# Substitutions in a minibinder against ribosomal protein eS24

The binder covered a patch of small ribosomal subunit protein eS24 formed by one face of a helix, the loop after it and the neighbouring start of the chain. This surface mixed nonpolar side chains with polar and charged ones, many of them acidic.

Target sequence: MEIEILEEDENPMLHRTDLRVEIQHEDATPERLSVRDSVAAMLNKDADEVVVRKLNTQFGMRKTVGEIRVYEDQKYAQEIEQTHMLERNKIGQEEEA

Starting minibinder, 85 residues: SLEELWKFLGREVQEKVEELLKIVAEKLASEPERRKEIERILKRVRRVGKNGRRVAEDKEMPPRFKIRIYRTLLKQLAELREKLQ

In silico complex, binder last:
Amino acid sequence: MEIEILEEDENPMLHRTDLRVEIQHEDATPERLSVRDSVAAMLNKDADEVVVRKLNTQFGMRKTVGEIRVYEDQKYAQEIEQTHMLERNKIGQEEEA
Amino acid sequence: SLEELWKFLGREVQEKVEELLKIVAEKLASEPERRKEIERILKRVRRVGKNGRRVAEDKEMPPRFKIRIYRTLLKQLAELREKLQ
Repeated sequence: MEIEILEEDENPMLHRTDLRVEIQHEDATPERLSVRDSVAAMLNKDADEVVVRKLNTQFGMRKTVGEIRVYEDQKYAQEIEQTHMLERNKIGQEEEA
Repeated sequence: SLEELWKFLGREVQEKVEELLKIVAEKLASEPERRKEIERILKRVRRVGKNGRRVAEDKEMPPRFKIRIYRTLLKQLAELREKLQ
């Protein structure tokens, strides 16, 4: 599996960087949270700062295009993103235990 | 096997994180003029450790993904070690 950044757009007014990435995979479409974790590790970010907005797999191509927002801090993600998006990316929920 | 490999690499990541945390503590004591720089390095080292543990705990992530991530984390640790010196 290989992740390539296709586009990178810094948005300092929103305390984030907007990424479009290409994910090459051999078999299954990548899980949303596995993509989040991979991008966070690749960029040296916390997973709570990374919001996977969309994953679009090209039929038969073993490639997925992802639209990702990387925030400076999870608080900005919590302030800016809609609740359903925070829940799908488990933002603010993984510190329990 | 792929499982043995990612587990080995994950252990290597955690071991090198611990080594760097020790060096950070020594550098903070011996080079106070670099405090802000060393604290930025410390934050990044801690993120590597946290990301490594999260990857290990992810039951849905394929082993080939884990291996790729761990190699990236080891590269990040090598770069951080160089900056710390």

The binder met the target with its second and third helices and the loop between them. Each candidate was made from the best design so far, called the reference, and compared with it. All structures and binding outcomes described here came from computation, and none was measured.

## 1. F65->V

With F65->V, the binder was predicted to bind far more weakly than the starting design. F65, in its third helix, had rested against target M1 and P30. Valine is also nonpolar, but probably could not reach as far as the aromatic ring. The candidate yielded no reliable bound structure to check this against, and the starting design remained the reference.

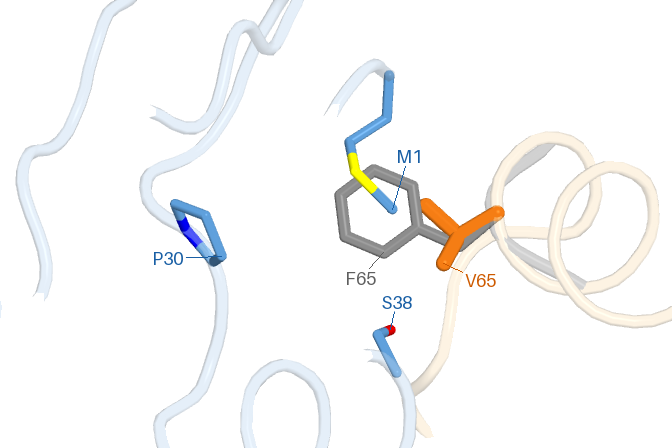
Binder F65->V laid onto the earlier design's pose, with the old side chain in gray, the new one in orange and target M1, P30 and S38 in blue. The close-ups each come from a single predicted structure, whose polar contacts are dashed; the text follows the consensus of the predictions, so the two can differ.

## 2. R54->E

R54->E reversed a charge in the second helix, and predicted binding became much weaker. The arginine had lain against target D37 and A47, close to the positive R36. A glutamate might seem a better neighbour for target R36, but it would also place an acid beside D37. That repulsion was only a possible explanation, since the candidate could not be placed with confidence. R54 was kept.

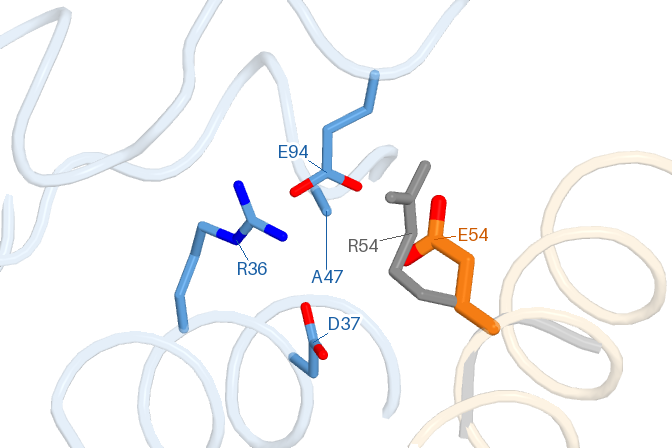
Binder R54->E laid onto the earlier design's pose, with target R36, D37, A47 and E94.

## 3. R44->T

The R44->T candidate was predicted to bind about as tightly as the reference. In the second helix, R44 had leaned on target N44 and made a backbone hydrogen bond to it, whereas threonine only grazed it. The binder shifted, its V48 and N51 gained hydrogen bonds to target N44, and its E60 gained one to the backbone of target M1. These may have offset the losses, which included binder R54's contact with target A47. The substitution was not carried forward.

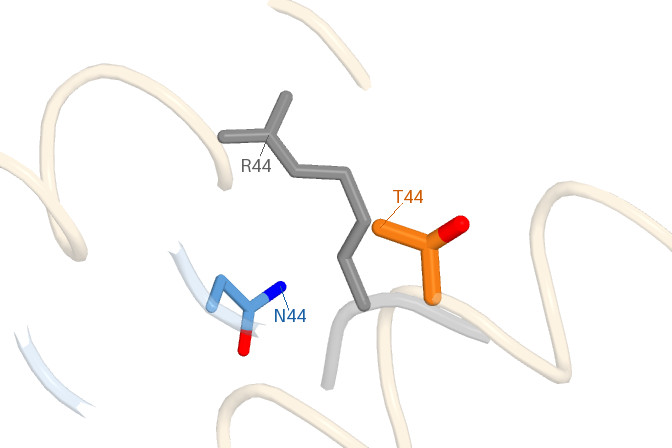
Binder R44->T beside target N44.

## 4. V48->N/R64->K

Together, V48->N/R64->K weakened predicted binding. Both original residues had been at the margin of the interface: V48 in the second helix brushed target N44, and R64 in the third hardly reached target E26. Such light contacts did not explain the loss, and the candidate had no dependable pose. Neither substitution could be blamed alone, and both were dropped.

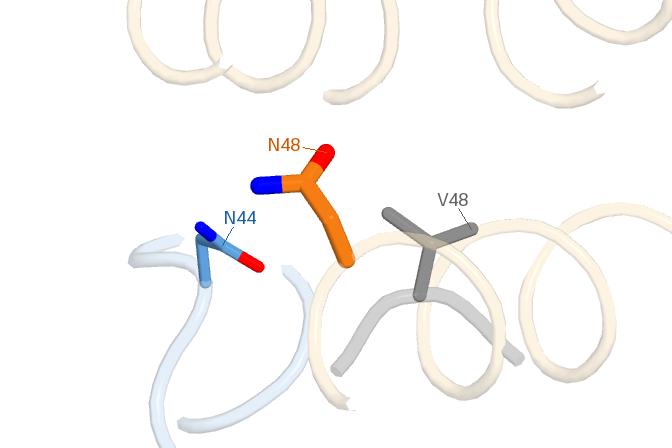
Binder V48->N beside target N44.

## 5. P62->T

After P62->T, in the connecting loop, the binder was predicted to bind more tightly. Proline had made no lasting contact. Threonine formed a backbone-to-backbone hydrogen bond with target M1, and both touched and hydrogen-bonded to target E2. Proline lacks a backbone NH and restricts the chain's shape, so replacing it plausibly let the loop pair with the start of the target chain.

The pose shifted too. Binder E60 gained hydrogen bonds to target M1 and S34, and binder N51 gained one to target N44, which lost its bonds to binder R44 and R47. This candidate became the reference.

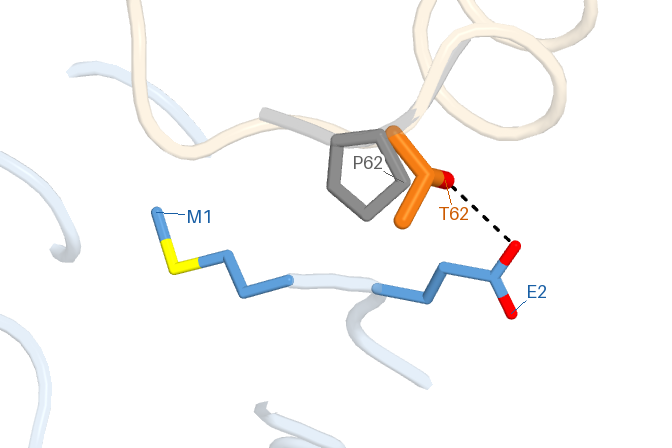
Binder P62->T with target M1 and E2, the old binder laid onto the new pose.

## 6. L73->Y

L73->Y made predicted binding far tighter. In the reference, this third-helix leucine sat against target N44. Tyrosine preserved that contact and added a hydrogen bond to the backbone of target A41. Its ring probably supplied a packing surface while holding the hydroxyl within reach of the target helix. Some contacts elsewhere disappeared, including that of binder N51 with target A41, but were evidently outweighed. Y73 joined T62 in the reference.

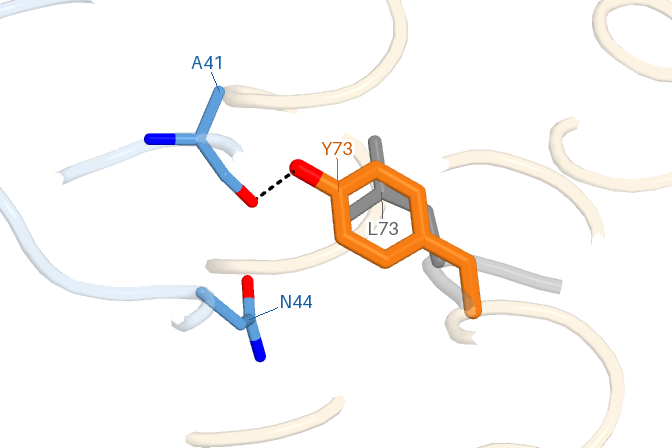
Binder L73->Y with target A41 and N44.

## 7. Y73->S

At the same position, Y73->S gave a candidate predicted to bind more weakly. Serine kept neither the hydrogen bond to target A41 nor the packing against N44. Binder N51 moved its contacts from target N44 toward A40 and A41, without making up the difference. Both serine and tyrosine carry a hydroxyl, so the comparison suggested that reach and bulk mattered here. Y73 stayed.

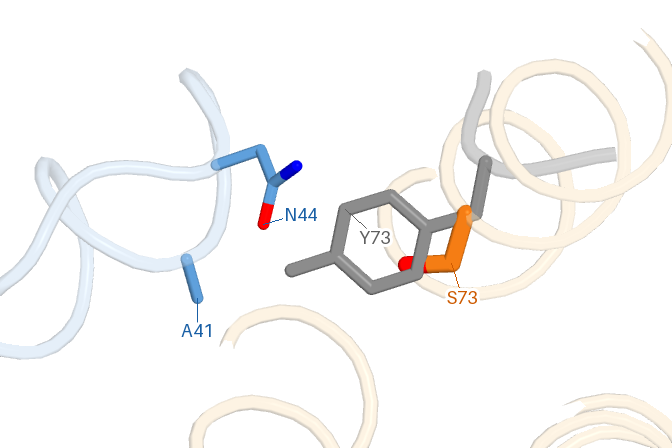
Binder Y73->S with target A41 and N44.

## 8. I69->Y

The candidate carrying I69->Y was predicted to bind much more weakly. One helical turn from binder Y73, I69 had nestled against target M42, a good match between nonpolar side chains. A tyrosine may have been too large for this space, or left its hydroxyl buried without a partner. No trustworthy pose emerged to distinguish these possibilities, and the reference kept its isoleucine.

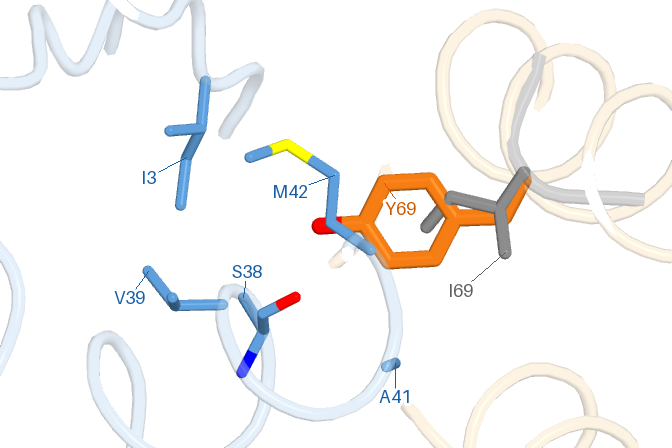
Binder I69->Y laid onto the earlier design's pose, among target I3, S38, V39, A41 and M42.

## 9. V48->D

V48->D weakened predicted binding sharply. Valine had hydrogen-bonded to target N44 through its backbone. Aspartate also bonded to N44, and binder E60 regained a bond to target S34, so the contacts did not account for the result. One possibility was the cost of taking a charged group out of water near a stretch of target that already held D46 and E49. The reference was unchanged.

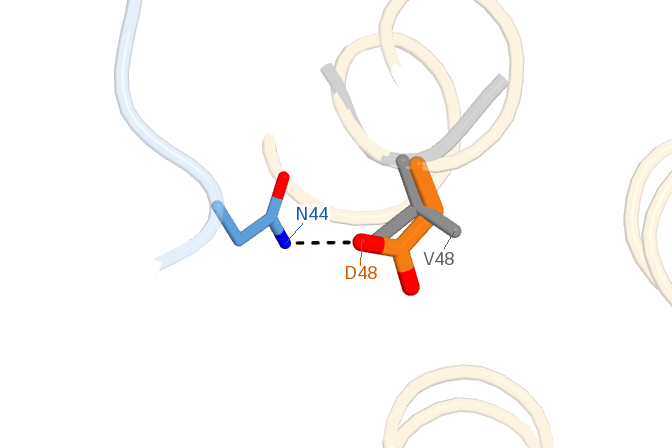
Binder V48->D beside target N44.

## 10. V48->T/E60->L

With V48->T/E60->L, the binder was predicted to bind more tightly. T48 hydrogen-bonded to target N44, where valine had offered only its backbone; threonine has a similar branched shape but adds an uncharged hydroxyl. In the loop, L60 retained the backbone pairing with target M1 and also packed against that methionine. This comparison alone could not divide the credit, and both substitutions entered the reference.

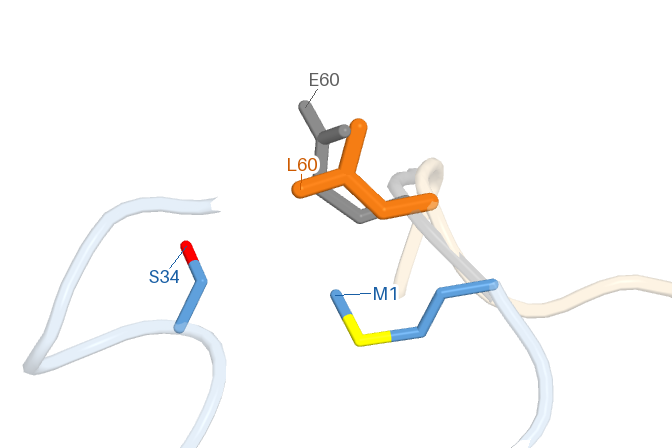
Binder E60->L with target M1 and S34.

## 11. R47->E/Y73->W

The pair R47->E/Y73->W was predicted to bind far more weakly. In the second helix, R47 had bonded to the backbone of target N44, lain along K45 and D46, and formed a salt bridge with E49. Glutamate would probably be repelled by those acids, while tryptophan at binder position 73 lacked the hydroxyl suited to target A41. With no credible pose and simultaneous changes, the cause remained open. Neither was retained.

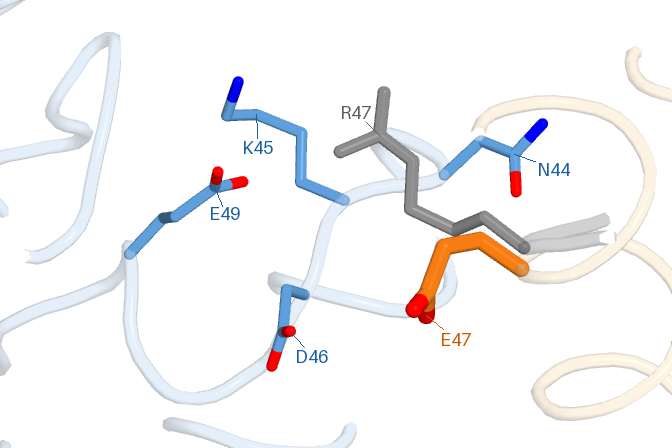
Binder R47->E with target N44, K45, D46 and E49.

## 12. L60->E

Restoring the loop's glutamate through L60->E left predicted binding essentially unchanged. Like leucine, it paired with the backbone of target M1 and packed against that residue. Because T48 was still present, this candidate helped separate the substitutions of candidate 10, pointing to V48->T as the main source of that gain. The reference kept L60.

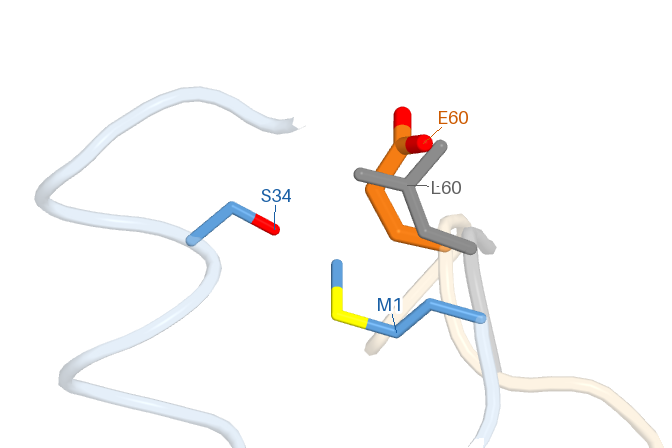
Binder L60->E with target M1 and S34.

## 13. K50->R

K50->R made no appreciable difference to predicted binding. The second-helix lysine had no consistent partner, whereas arginine reached target D46 and formed a salt bridge. Exposed ion pairs often contribute little, because water competes for both charges and a flexible side chain must be held still. That may have applied here, and K50 remained.

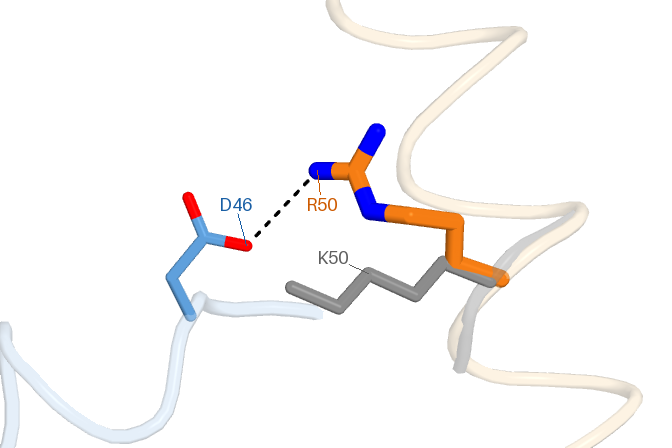
Binder K50->R beside target D46.

## 14. F65->Y

The F65->Y candidate was predicted to bind more weakly. By this stage, binder F65 lay against target E2, I3 and M42. Tyrosine maintained that packing and added hydrogen bonds to the side chain and backbone of target S38, so the contacts alone would have suggested a gain. Perhaps the new bonds did not repay the cost of burying a hydroxyl. Phenylalanine was retained.

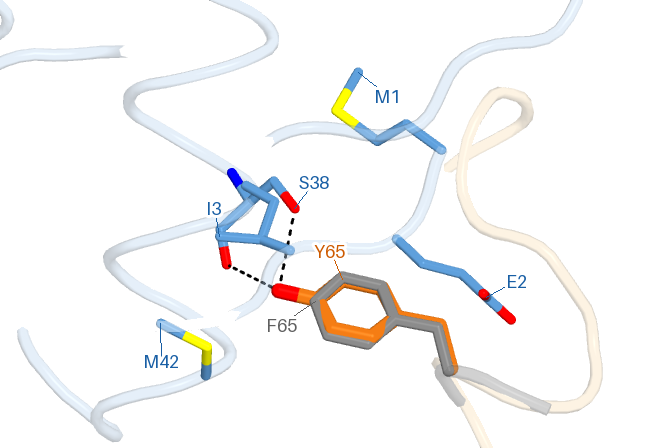
Binder F65->Y among target M1, E2, I3, S38 and M42.

## 15. F65->K

Predicted binding fell steeply with F65->K. Lysine hydrogen-bonded to the backbone of target I3 but gave up the ring's packing against E2, I3 and M42. Its neighbours suffered as well: binder T62 lost its backbone bond to target M1, R64 its salt bridge to target E2, and R68 its bond to target I3. The phenyl ring thus appeared to help seat this whole segment, and it stayed in the reference.

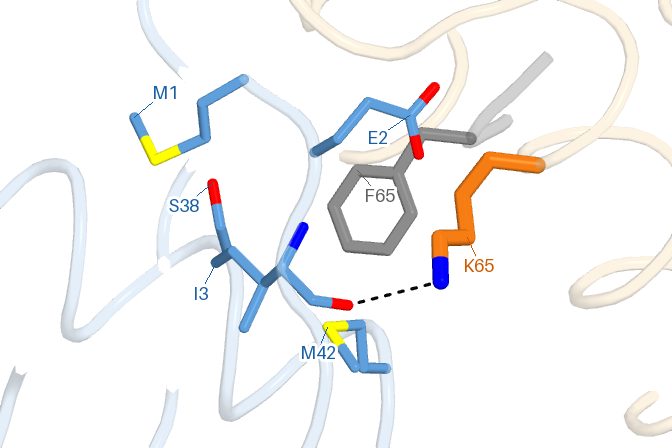
Binder F65->K among target M1, E2, I3, S38 and M42.

## 16. L60->I

With L60->I, the binder was expected to bind about as well as before. Isoleucine reproduced both the backbone hydrogen bond and the packing with target M1. Moving the side chain's branch point had little effect, consistent with a loop position that worked mainly through its backbone. The substitution was not adopted.

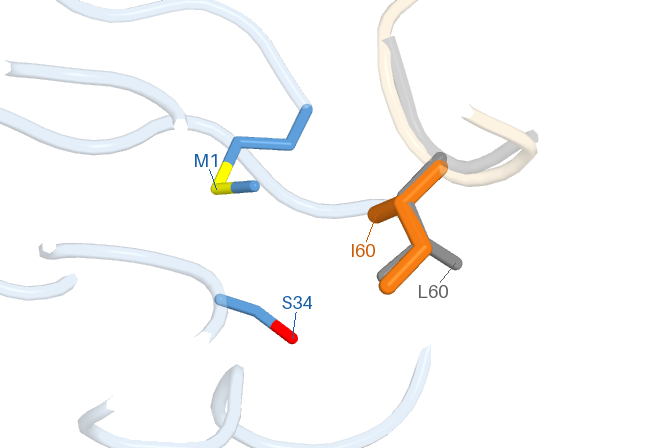
Binder L60->I with target M1 and S34.

## 17. N51->R/R64->K

Combining N51->R/R64->K led to weaker predicted binding. In the second helix, R51 kept the bond to the backbone of target K45, gained a salt bridge with D37 and spread over A40 and A41, but lacked asparagine's bond to N44. Binder K64 scarcely met target E2, with which R64 had formed a salt bridge, and binder R47 lost its bridge to target E49. The new contacts apparently did not compensate, although neither substitution was tested alone. Both were discarded.

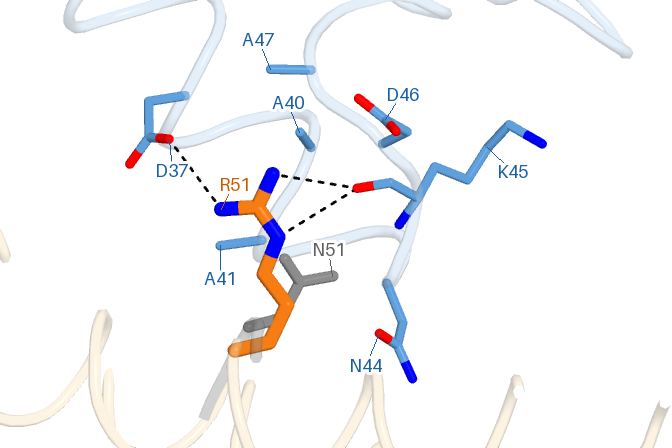
Binder N51->R with target D37, A40, A41, N44, K45, D46 and A47.

## 18. F65->W

F65->W produced a binder predicted to bind far more weakly. Tryptophan still touched target E2, I3 and M42. As with lysine, however, binder T62 lost its backbone pairing with target M1, and binder R64 and R68 lost their links to target E2 and I3. The larger ring may have wedged the surrounding surfaces apart. The reference again kept F65.

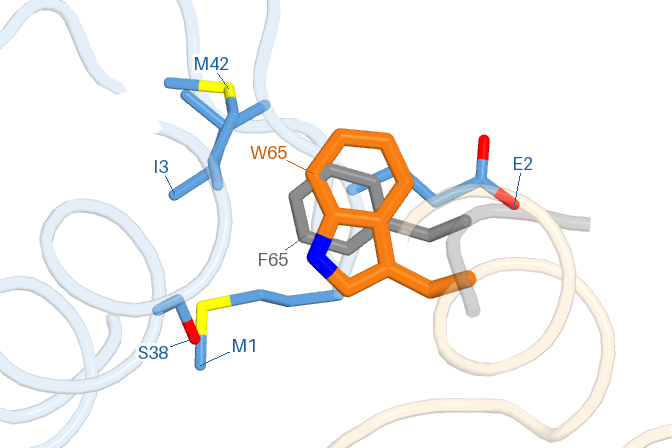
Binder F65->W among target M1, E2, I3, S38 and M42.

## 19. L60->W

For L60->W, predicted binding was about level with the reference. Tryptophan lost leucine's packing against target M1 but preserved the backbone hydrogen bond. That bond was common to every residue tried at this position, which probably explained why such different side chains fared alike. L60 was left in place.

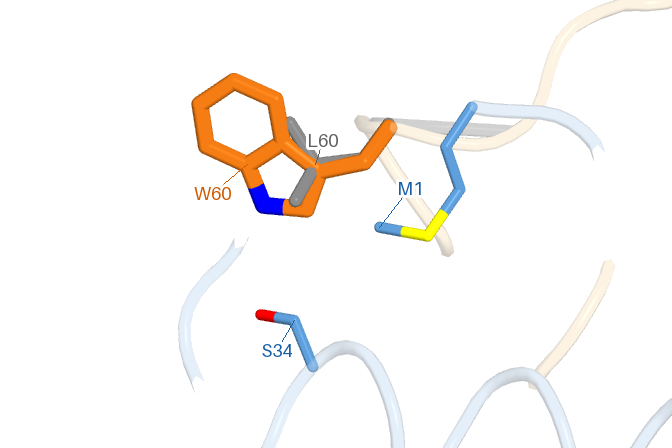
Binder L60->W with target M1 and S34.

## What the predictions favor on this surface

The best design overall was candidate 10, which carried V48->T/E60->L/P62->T/L73->Y. It was predicted to bind far more tightly than the start, and its interface was modelled with confidence.

Final sequence: SLEELWKFLGREVQEKVEELLKIVAEKLASEPERRKEIERILKRVRRTGKNGRRVAEDKLMTPRFKIRIYRTYLKQLAELREKLQ

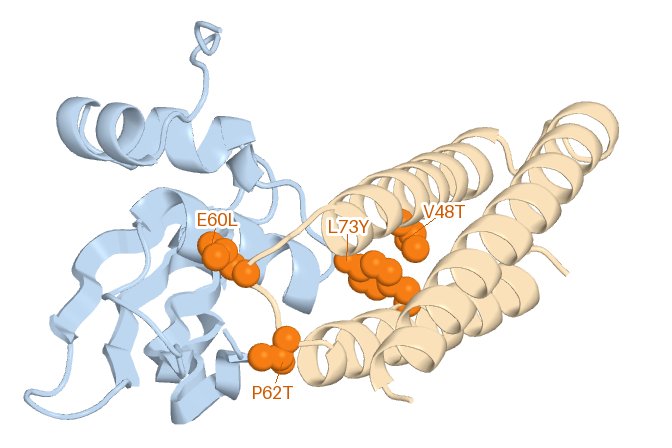
The whole final complex, with the target in pale blue, the binder in pale orange and the side chains that differ from the start as orange spheres.

The predictions favor a closely fitted nonpolar centre, with binder F65 against target E2, I3 and M42, and binder I69 against target A41 and M42. Phenylalanine outperformed smaller, larger, hydroxyl-bearing and charged replacements. Tyrosine was unfavorable at binder positions 65 and 69, yet preferred at 73, where it could reach the backbone of target A41 while resting on N44.

Around that centre, they favor neutral hydrogen-bonding residues: binder T62 at target M1 and E2, and binder T48 at target N44, which also bonded to binder N51 and Q76. Binder position 60 accepted varied side chains while its backbone stayed paired with target M1. Binder R47, R64 and R68 complemented target E49, E2 and E4 respectively, though their separate contributions were not isolated.

They disfavor proline at binder position 62, a short side chain at 73, and acids at 48 and 54, possibly also at 47. An added hydrogen bond or salt bridge did not by itself ensure tighter predicted binding, so each is best weighed against the packing and neighbouring contacts it might disturb.